# Mutating a minibinder at an ankyrin surface

The target was an ankyrin protein from Oceanivirga miroungae, possibly a single domain of it: MMKKILMSIILFLSFLSFSDYKNELLKAIETDNLSEIKLLEVQKRNIEIKDNIMGKNILAYAIYNNSDKIAKYLIENKKYKYMINEISNDKTLAIEDAVLKENEQILKLLLENGAIIRKKDGNNMDVYELATKFGKGRMVKILRDYELENEK

The starting design was an 87-residue minibinder: MLRVTVRSKDEAARNTRVDLTPTGATVGDDEEYHLEVTSKDGDSISWNLTARPDDPIALRRLGKAIEYAIYRLVGADDAKVTVELVN

A model of the two together, with the target as the first chain:
């Protein structure tokens, strides 16, 4: 009886602590606070989590929030580059968020760092199809120019 | 509670059957969302969304996510979305 009550309290306190950290991380991303991200890394905290509403990885979440400093840091960091082509829990790719936000700088940076134009997302759509569907002609041009230059 | 109003000529944006679940894996196993349509009128639909746990920070994030999901569905120029936190 006492062991079950104590174990329940320990589990609840652990859950509260994790929730507070996740909110701190997401807020740092939402406010483009790169200094806070680096501080969490110095403290050996895990920043490779997904947001609890859309299920985006932190790179996609940064792009969604127009947090260009954090997005650039994550794209250019070898540890986090795997997120560039990861399908998030909302079935989407980070490059799609860059297209919808019409963020040319981040789109080009993603391409330069290995984003795969023809990779299908969880809805069986690639970023070309998405850019065309929403009439993002400038984004389509950037994607086409990159593909022709690199022929891959 | 969130109250969402969508005005759009595109039926997909107004369809209550559009899956507005923020994630395919609604992260946080203790989160639960309930949707109830409150009105339909012409090009507009309104509904209430409640969540458990009732966390104001999570609800604001959910409101932004819903607006974005409708944008991804029909485009920002083809829908007007209003989200209000109601308590």

All structures and changes in binding described here came from computation, and none was measured.

The binder met the target mainly through its second helix. Near one end, binder R61 reached target N23, L26 and E30. In the middle, binder K64 and A65 lay against target Y64, with A65 also touching M54. Farther along, binder Y68, Y71 and R72 gathered around target L100. Outside the helix, binder P22, T23 and E31 contacted the target loop carrying N52, I53 and M54.

Every mutation was in the binder, and each mutant was compared with its parent, the best design up to that point.

## G75D

Binder G75, in a loop after helix 2, only grazed target F134. G75D appeared to impair predicted binding, and the parent was kept. The mutant could not be placed reliably on the target. Aspartate may have brought an unwelcome charge near the aromatic ring, or the loop may have needed glycine's flexibility.

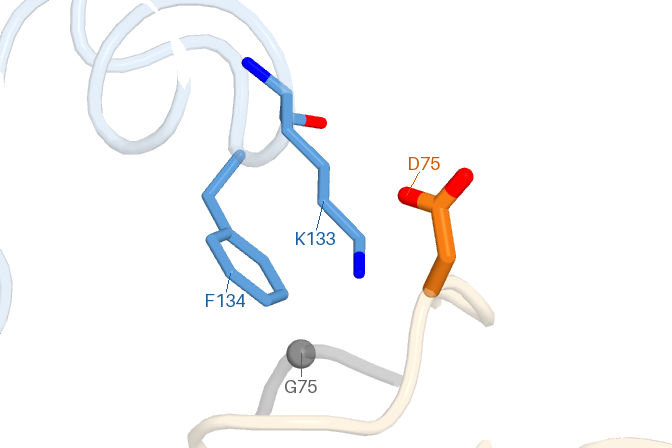
G75D near target K133 and F134, with the mutant laid onto the parent's pose, the old side chain in gray, the new one in orange and target residues in blue. Dashes in these pictures mark polar contacts in a single prediction; the description keeps to bonds found in a majority of the models.

## A58I and V74D

Both positions lay in binder helix 2, where A58 had no lasting target contact and V74 brushed target F134. Together, A58I and V74D made computed binding weaker and were discarded. No dependable binding arrangement emerged. Replacing a nonpolar helix residue with aspartate, a poor helix former, was a plausible cost, but the bulkier isoleucine could also have contributed.

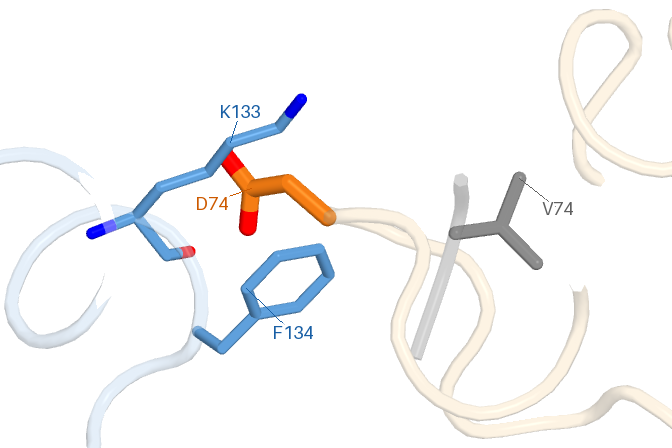
V74D near target K133 and F134, with the mutant laid onto the parent's pose.

## L62E and Y71D

In the same helix, binder L62 lightly touched target I53. Binder Y71 rested on target L100 and hydrogen-bonded to its backbone and to K136. Against the parent, the double mutant lost on predicted affinity and was dropped. Its position on the target was uncertain. Both mutations put carboxylates beside nonpolar target side chains, where shedding water would be costly, so either could have been responsible.

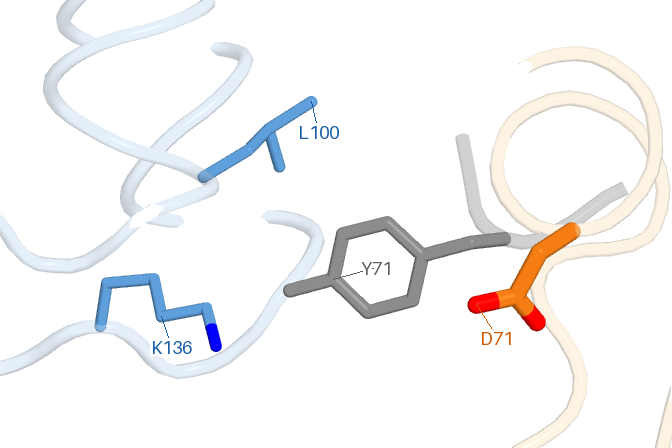
Y71D with target L100 and K136, the mutant laid onto the parent's pose.

## A58E

Binder A58 had formed no persistent contact from its place in helix 2. In the predictions, A58E appeared to boost binding, and this mutant became the parent. The glutamate hydrogen-bonded to target N52. Its longer side chain probably helped by reaching a loop amide that alanine could neither touch nor pair with.

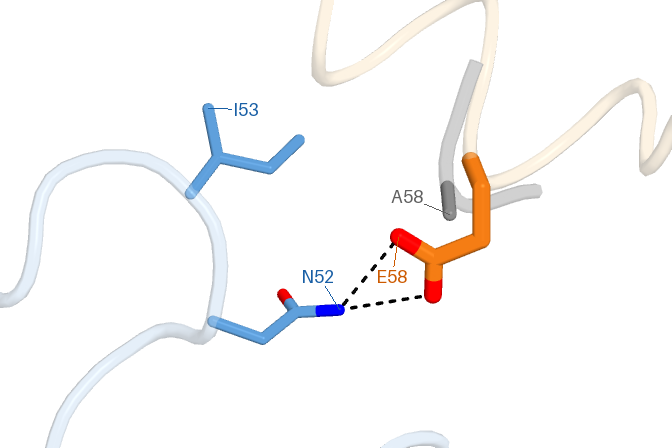
A58E with target N52 and I53.

## Y71R

In this parent, binder Y71 lay against target L100 and hydrogen-bonded to K136. Y71R appeared to impair modelled binding and was not kept. The arginine merely skimmed target F134, preserving neither contact. The loss suggested that a flexible, charged chain was a poor substitute for a ring covering leucine, and it may also have been repelled by the target lysine.

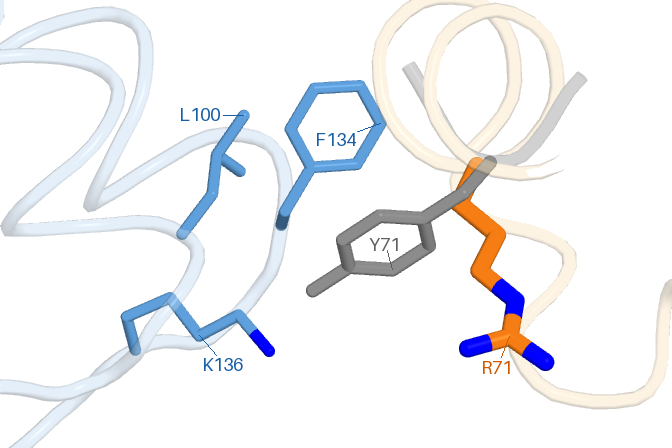
Y71R with target L100, F134 and K136.

## Y68A

Binder Y68, in helix 2, nestled among target Y64, L100 and K101 and hydrogen-bonded to D97. Y68A made predicted binding much weaker, so the parent stayed. The mutant had no well-defined placement. A methyl group could not fill the space left by the ring, which implied that this packing anchored the helix.

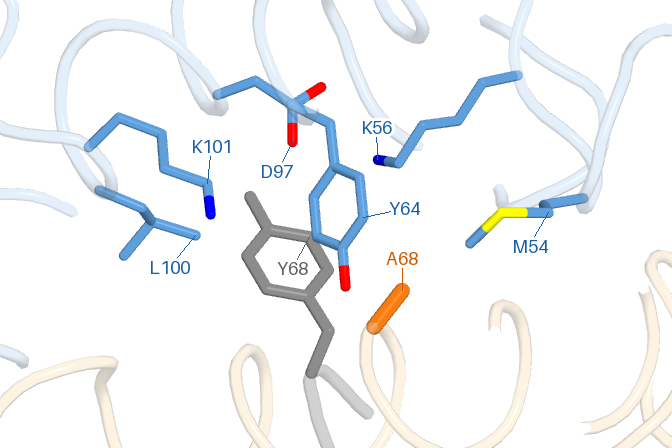
Y68A with target M54, K56, Y64, D97, L100 and K101.

## S46E

Binder S46, on strand 4, made no regular contact with the target. Against the parent, S46E won on predicted affinity and was carried forward alongside A58E. The glutamate had no steady partner either, and the hydrogen bond from binder K64 to target N65 disappeared. The contacts did not explain the gain.

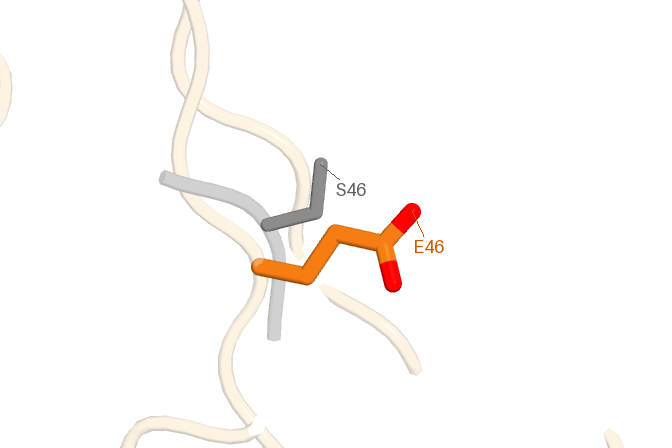
S46E with the parent laid onto the new pose and no target residue close enough to draw.

## V83I

Binder V83, on strand 5, likewise had no stable target contact. By computation, V83I appeared to compromise binding, and it was set aside. The isoleucine stayed off the interface. Elsewhere, binder P22 gained packing against target N52 and I53, while binder Y71 lost packing against target F134. Any effect of the extra carbon was presumably indirect.

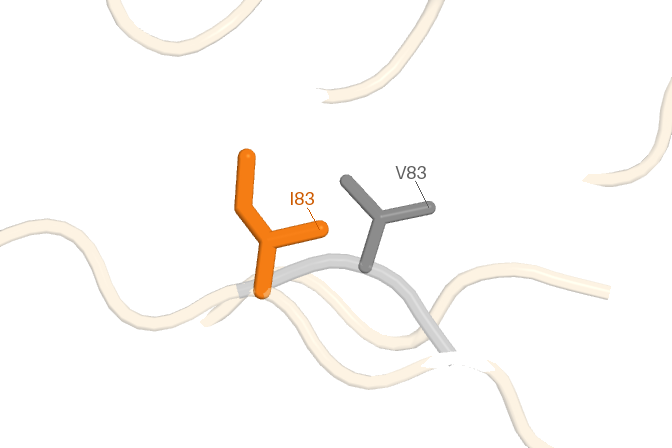
V83I with the parent laid onto the new pose and no target residue within drawing range.

## T50S and V83I

Neither binder T50, on strand 4, nor V83 held a consistent contact with the target. T50S with V83I appeared to improve predicted binding greatly, and both mutations joined A58E and S46E in the new parent.

The binder shifted, bringing strand 4 against the target's loops. Binder S50 hydrogen-bonded through its backbone to target N52, including a backbone-to-backbone link. The backbone of binder E46 bonded to target K91, and binder W47 packed against target N89 and D90. In exchange, binder A65 lost its bond to target Y64, Y71 its packing on target F134, and R72 its salt bridge to target E96.

I83 still made no contact, and V83I alone had been unfavorable in the same parent. That pointed to T50S, although the pair might have cooperated. Serine lacks threonine's branching methyl group, and its smaller size may have let the strand approach the loop.

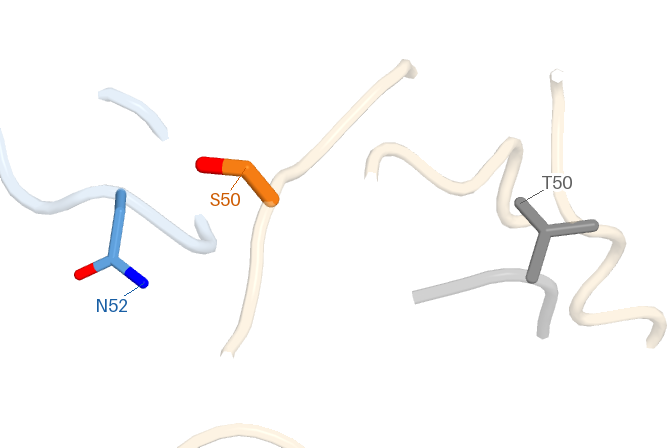
T50S with target N52, the parent laid onto the new pose.

## S50T and Y71L

Binder S50 now held target N52 through its backbone, while binder Y71 covered target L100 and bonded to its backbone and to K136. S50T with Y71L made computed binding far weaker, and both were rejected.

Threonine lost the hold on N52, and leucine only brushed target L100 and F134. Binder W47 no longer packed on target N89, and binder R72 traded target D90 for E96. The restored methyl group may have obstructed the strand, while leucine could not make tyrosine's hydrogen bonds. Their separate costs were unknown.

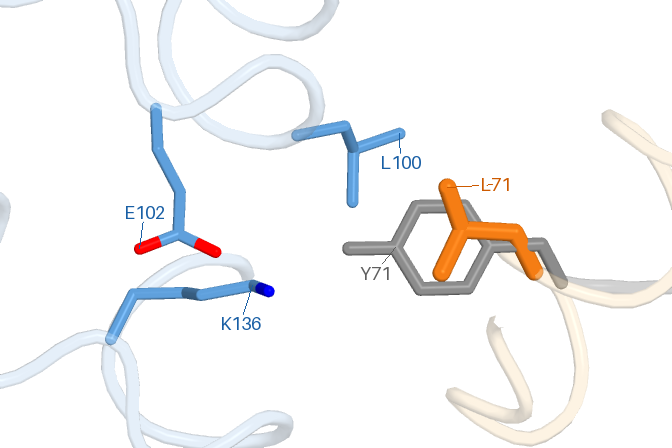
Y71L with target L100, E102 and K136.

## L62M and Y68F

Binder L62 leaned on target I53, and binder Y68 packed among target Y64, L100 and K101 with its hydroxyl bonded to D97. Against the parent, the L62M and Y68F mutant roughly tied on predicted affinity, so the parent was retained.

Methionine still packed on I53. Phenylalanine kept the ring's packing partners and now lay against D97 without a hydrogen bond. Binder A65 regained its bond to target Y64, while binder R52 lost one to target S19. Unless opposing effects cancelled, the ring at position 68 mattered more than its hydroxyl.

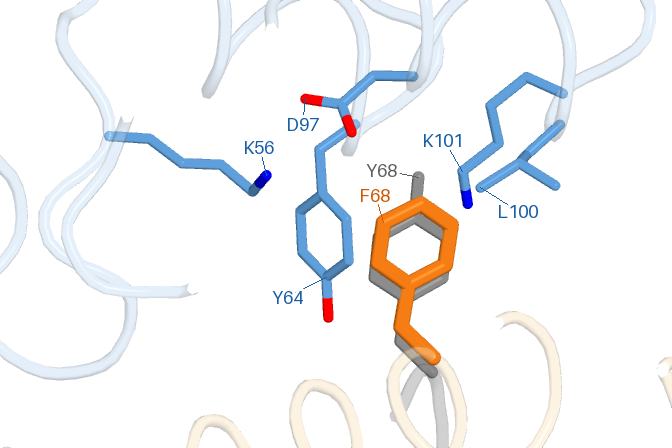
Y68F with target K56, Y64, D97, L100 and K101.

## L49Y and R52H

Binder L49, on strand 4, packed against target I53, and binder R52, in the following loop, hydrogen-bonded to target S19. In the models, L49Y with R52H appeared to compromise binding severely, and neither was adopted.

Neither new side chain kept a target contact. The binder moved, separating its E46 from target K91 and its W47 from target N89 and D90. Tyrosine may have been too bulky for the strand's close fit, or histidine too short to reach S19.

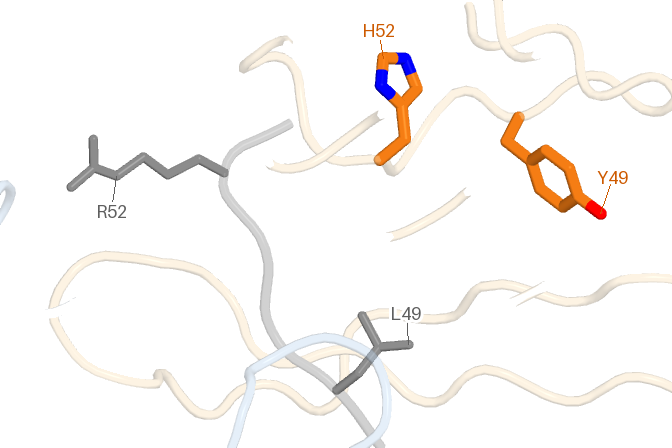
L49Y and R52H with the parent laid onto the new pose and no target residue near enough to show.

## R61A

Binder R61, in helix 2, hydrogen-bonded to target N23, lay along L26 and formed a salt bridge with E30. R61A appeared to impair predicted binding sharply and was discarded. Alanine only grazed target I53. The bonds from binder E58 to target N52 and from binder K64 to target Y64 also vanished, suggesting that the arginine helped seat the surrounding helix.

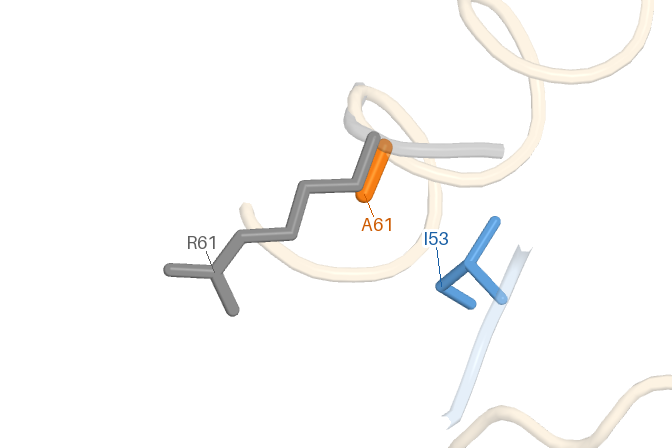
R61A with target I53, the parent laid onto the new pose.

## S50V and I57F

Binder S50 was backbone-bonded to target N52, while binder I57, in helix 2, lightly touched target N23 and K27. S50V with I57F made modelled binding much weaker, leaving the parent in place.

Phenylalanine packed against K27, but valine had no lasting contact. The binder shifted, its E46 leaving target K91 and its W47 leaving target I53 and M54. Valine is branched like threonine and may have crowded the strand in the same way, though I57F could have shared the blame.

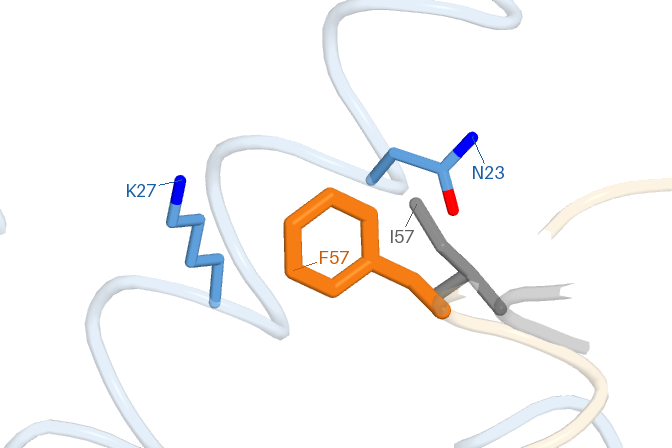
I57F with target N23 and K27.

## Y68R and G75L

Binder Y68 engaged target Y64, D97, L100 and K101, and binder G75 sat at the fringe near target F134. Against the parent, the Y68R and G75L mutant lost heavily on predicted affinity and was dropped. No trustworthy arrangement of the complex was found. Arginine could in principle have paired with D97, but like alanine it lacked the aromatic ring. Leucine may also have strained the glycine loop.

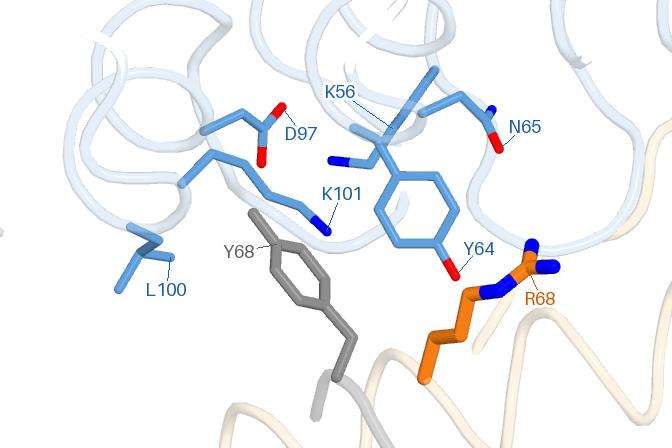
Y68R with target K56, Y64, N65, D97, L100 and K101, the mutant laid onto the parent's pose.

## W47L

Binder W47, on strand 4, packed against target M54, N89 and D90 and hydrogen-bonded to the backbone of I53. According to the predictions, W47L appeared to compromise binding badly, and tryptophan was kept.

Leucine found no steady partner. The binder shifted, and its E46, L49 and S50 lost contacts with target K91, I53 and N52, respectively. The broad indole ring, with its hydrogen-bonding NH, probably fastened the whole strand by bridging the target's loops.

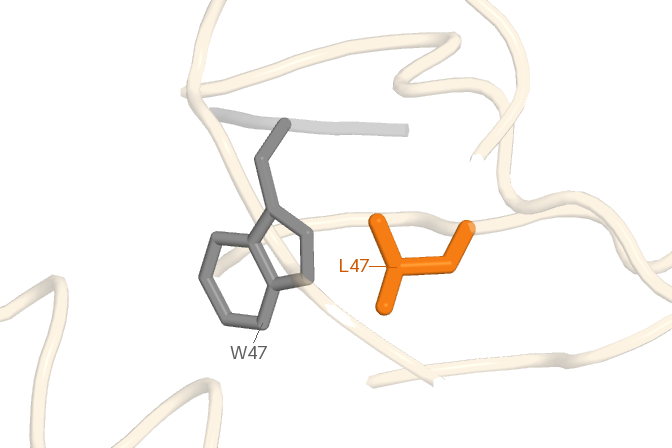
W47L with the parent laid onto the new pose and no target residue close enough to appear.

## R61Q

Binder R61 spanned target N23, L26 and E30. R61Q appeared to impair computed binding markedly and was not retained. Glutamine only skimmed target L26, E30, N52, I53 and Y61. Binder R52 lost target S19, and binder R72 exchanged target D90 for D121. Taken with R61A, this suggested that polarity alone was insufficient, and that the site favored arginine's reach and positive charge.

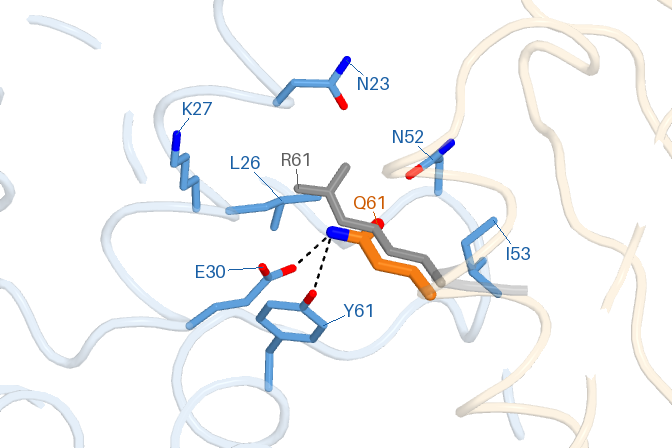
R61Q with target N23, L26, K27, E30, N52, I53 and Y61.

## S50Y and E58L

Binder S50 and E58 both hydrogen-bonded to target N52, from strand 4 and helix 2. S50Y with E58L made predicted binding far weaker, and the parent stood.

Leucine packed on target I53, but tyrosine had no regular contact, and neither bonded to N52. The binder moved, again parting its E46 from target K91 and its W47 from target I53 and M54. Both mutations could have contributed. Still, every residue larger than serine tried at position 50 lacked the N52 contact, consistent with a tight space.

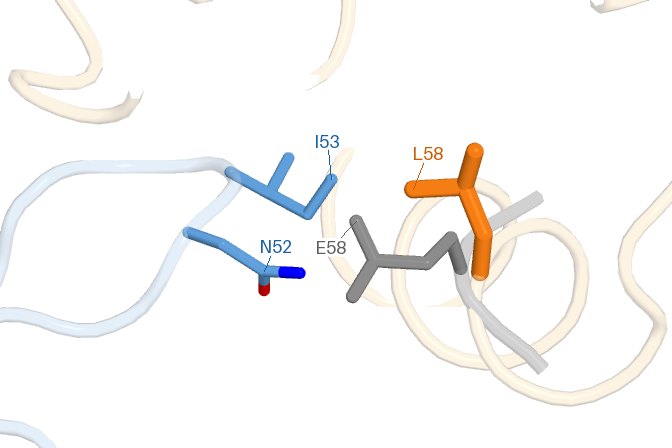
E58L with target N52 and I53.

## The resulting design

The best design carried S46E, T50S, A58E and V83I. It was predicted to bind far better than the starting design, with a confidently modelled interface.

Its sequence was: MLRVTVRSKDEAARNTRVDLTPTGATVGDDEEYHLEVTSKDGDSIEWNLSARPDDPIELRRLGKAIEYAIYRLVGADDAKVTIELVN

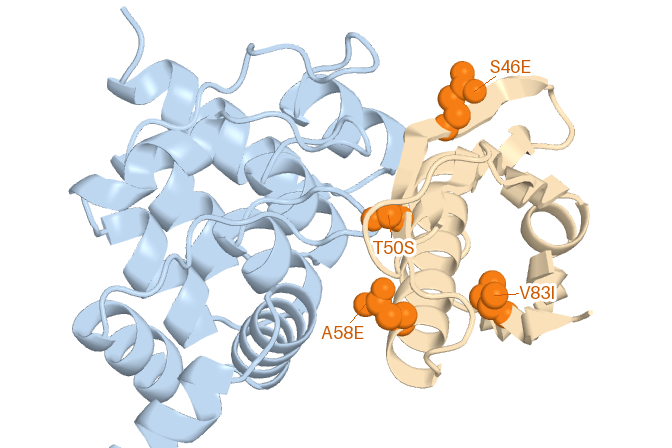
The whole final complex, with the target in pale blue, the binder in pale orange and side chains that differ from the start as orange spheres.

## What this target wants from a binder

The predictions favored a helix and a strand acting together. On the binder helix, position 61 called for arginine, long and positive, to span target N23, L26 and E30. Position 68 called for an aromatic ring among target Y64, L100 and K101, with phenylalanine apparently serving as well as tyrosine. Tyrosine was preferred at 71, beside target L100 and K136, and glutamate at 58, facing target N52. Leucine or methionine at 62 covered target I53. Binder R72 paired with target D90 but was never varied.

On the binder strand, the predictions favored tryptophan at 47 to bridge the target's loops and a small serine at 50, whose backbone could meet target N52. Leucine at 49 and arginine at 52 were supported only as a pair. Glutamate at 46 helped for no evident reason, and isoleucine at 83 had no demonstrated benefit of its own.

The computed results argued against shortening R61, removing the rings at 47, 68 or 71, and placing branched or bulky residues at 50. Mutants with aspartate near target L100 or F134 also fared poorly. New hydrophobic contacts at the edge did not rescue predicted binding when the strand lost its hold on the target's loops.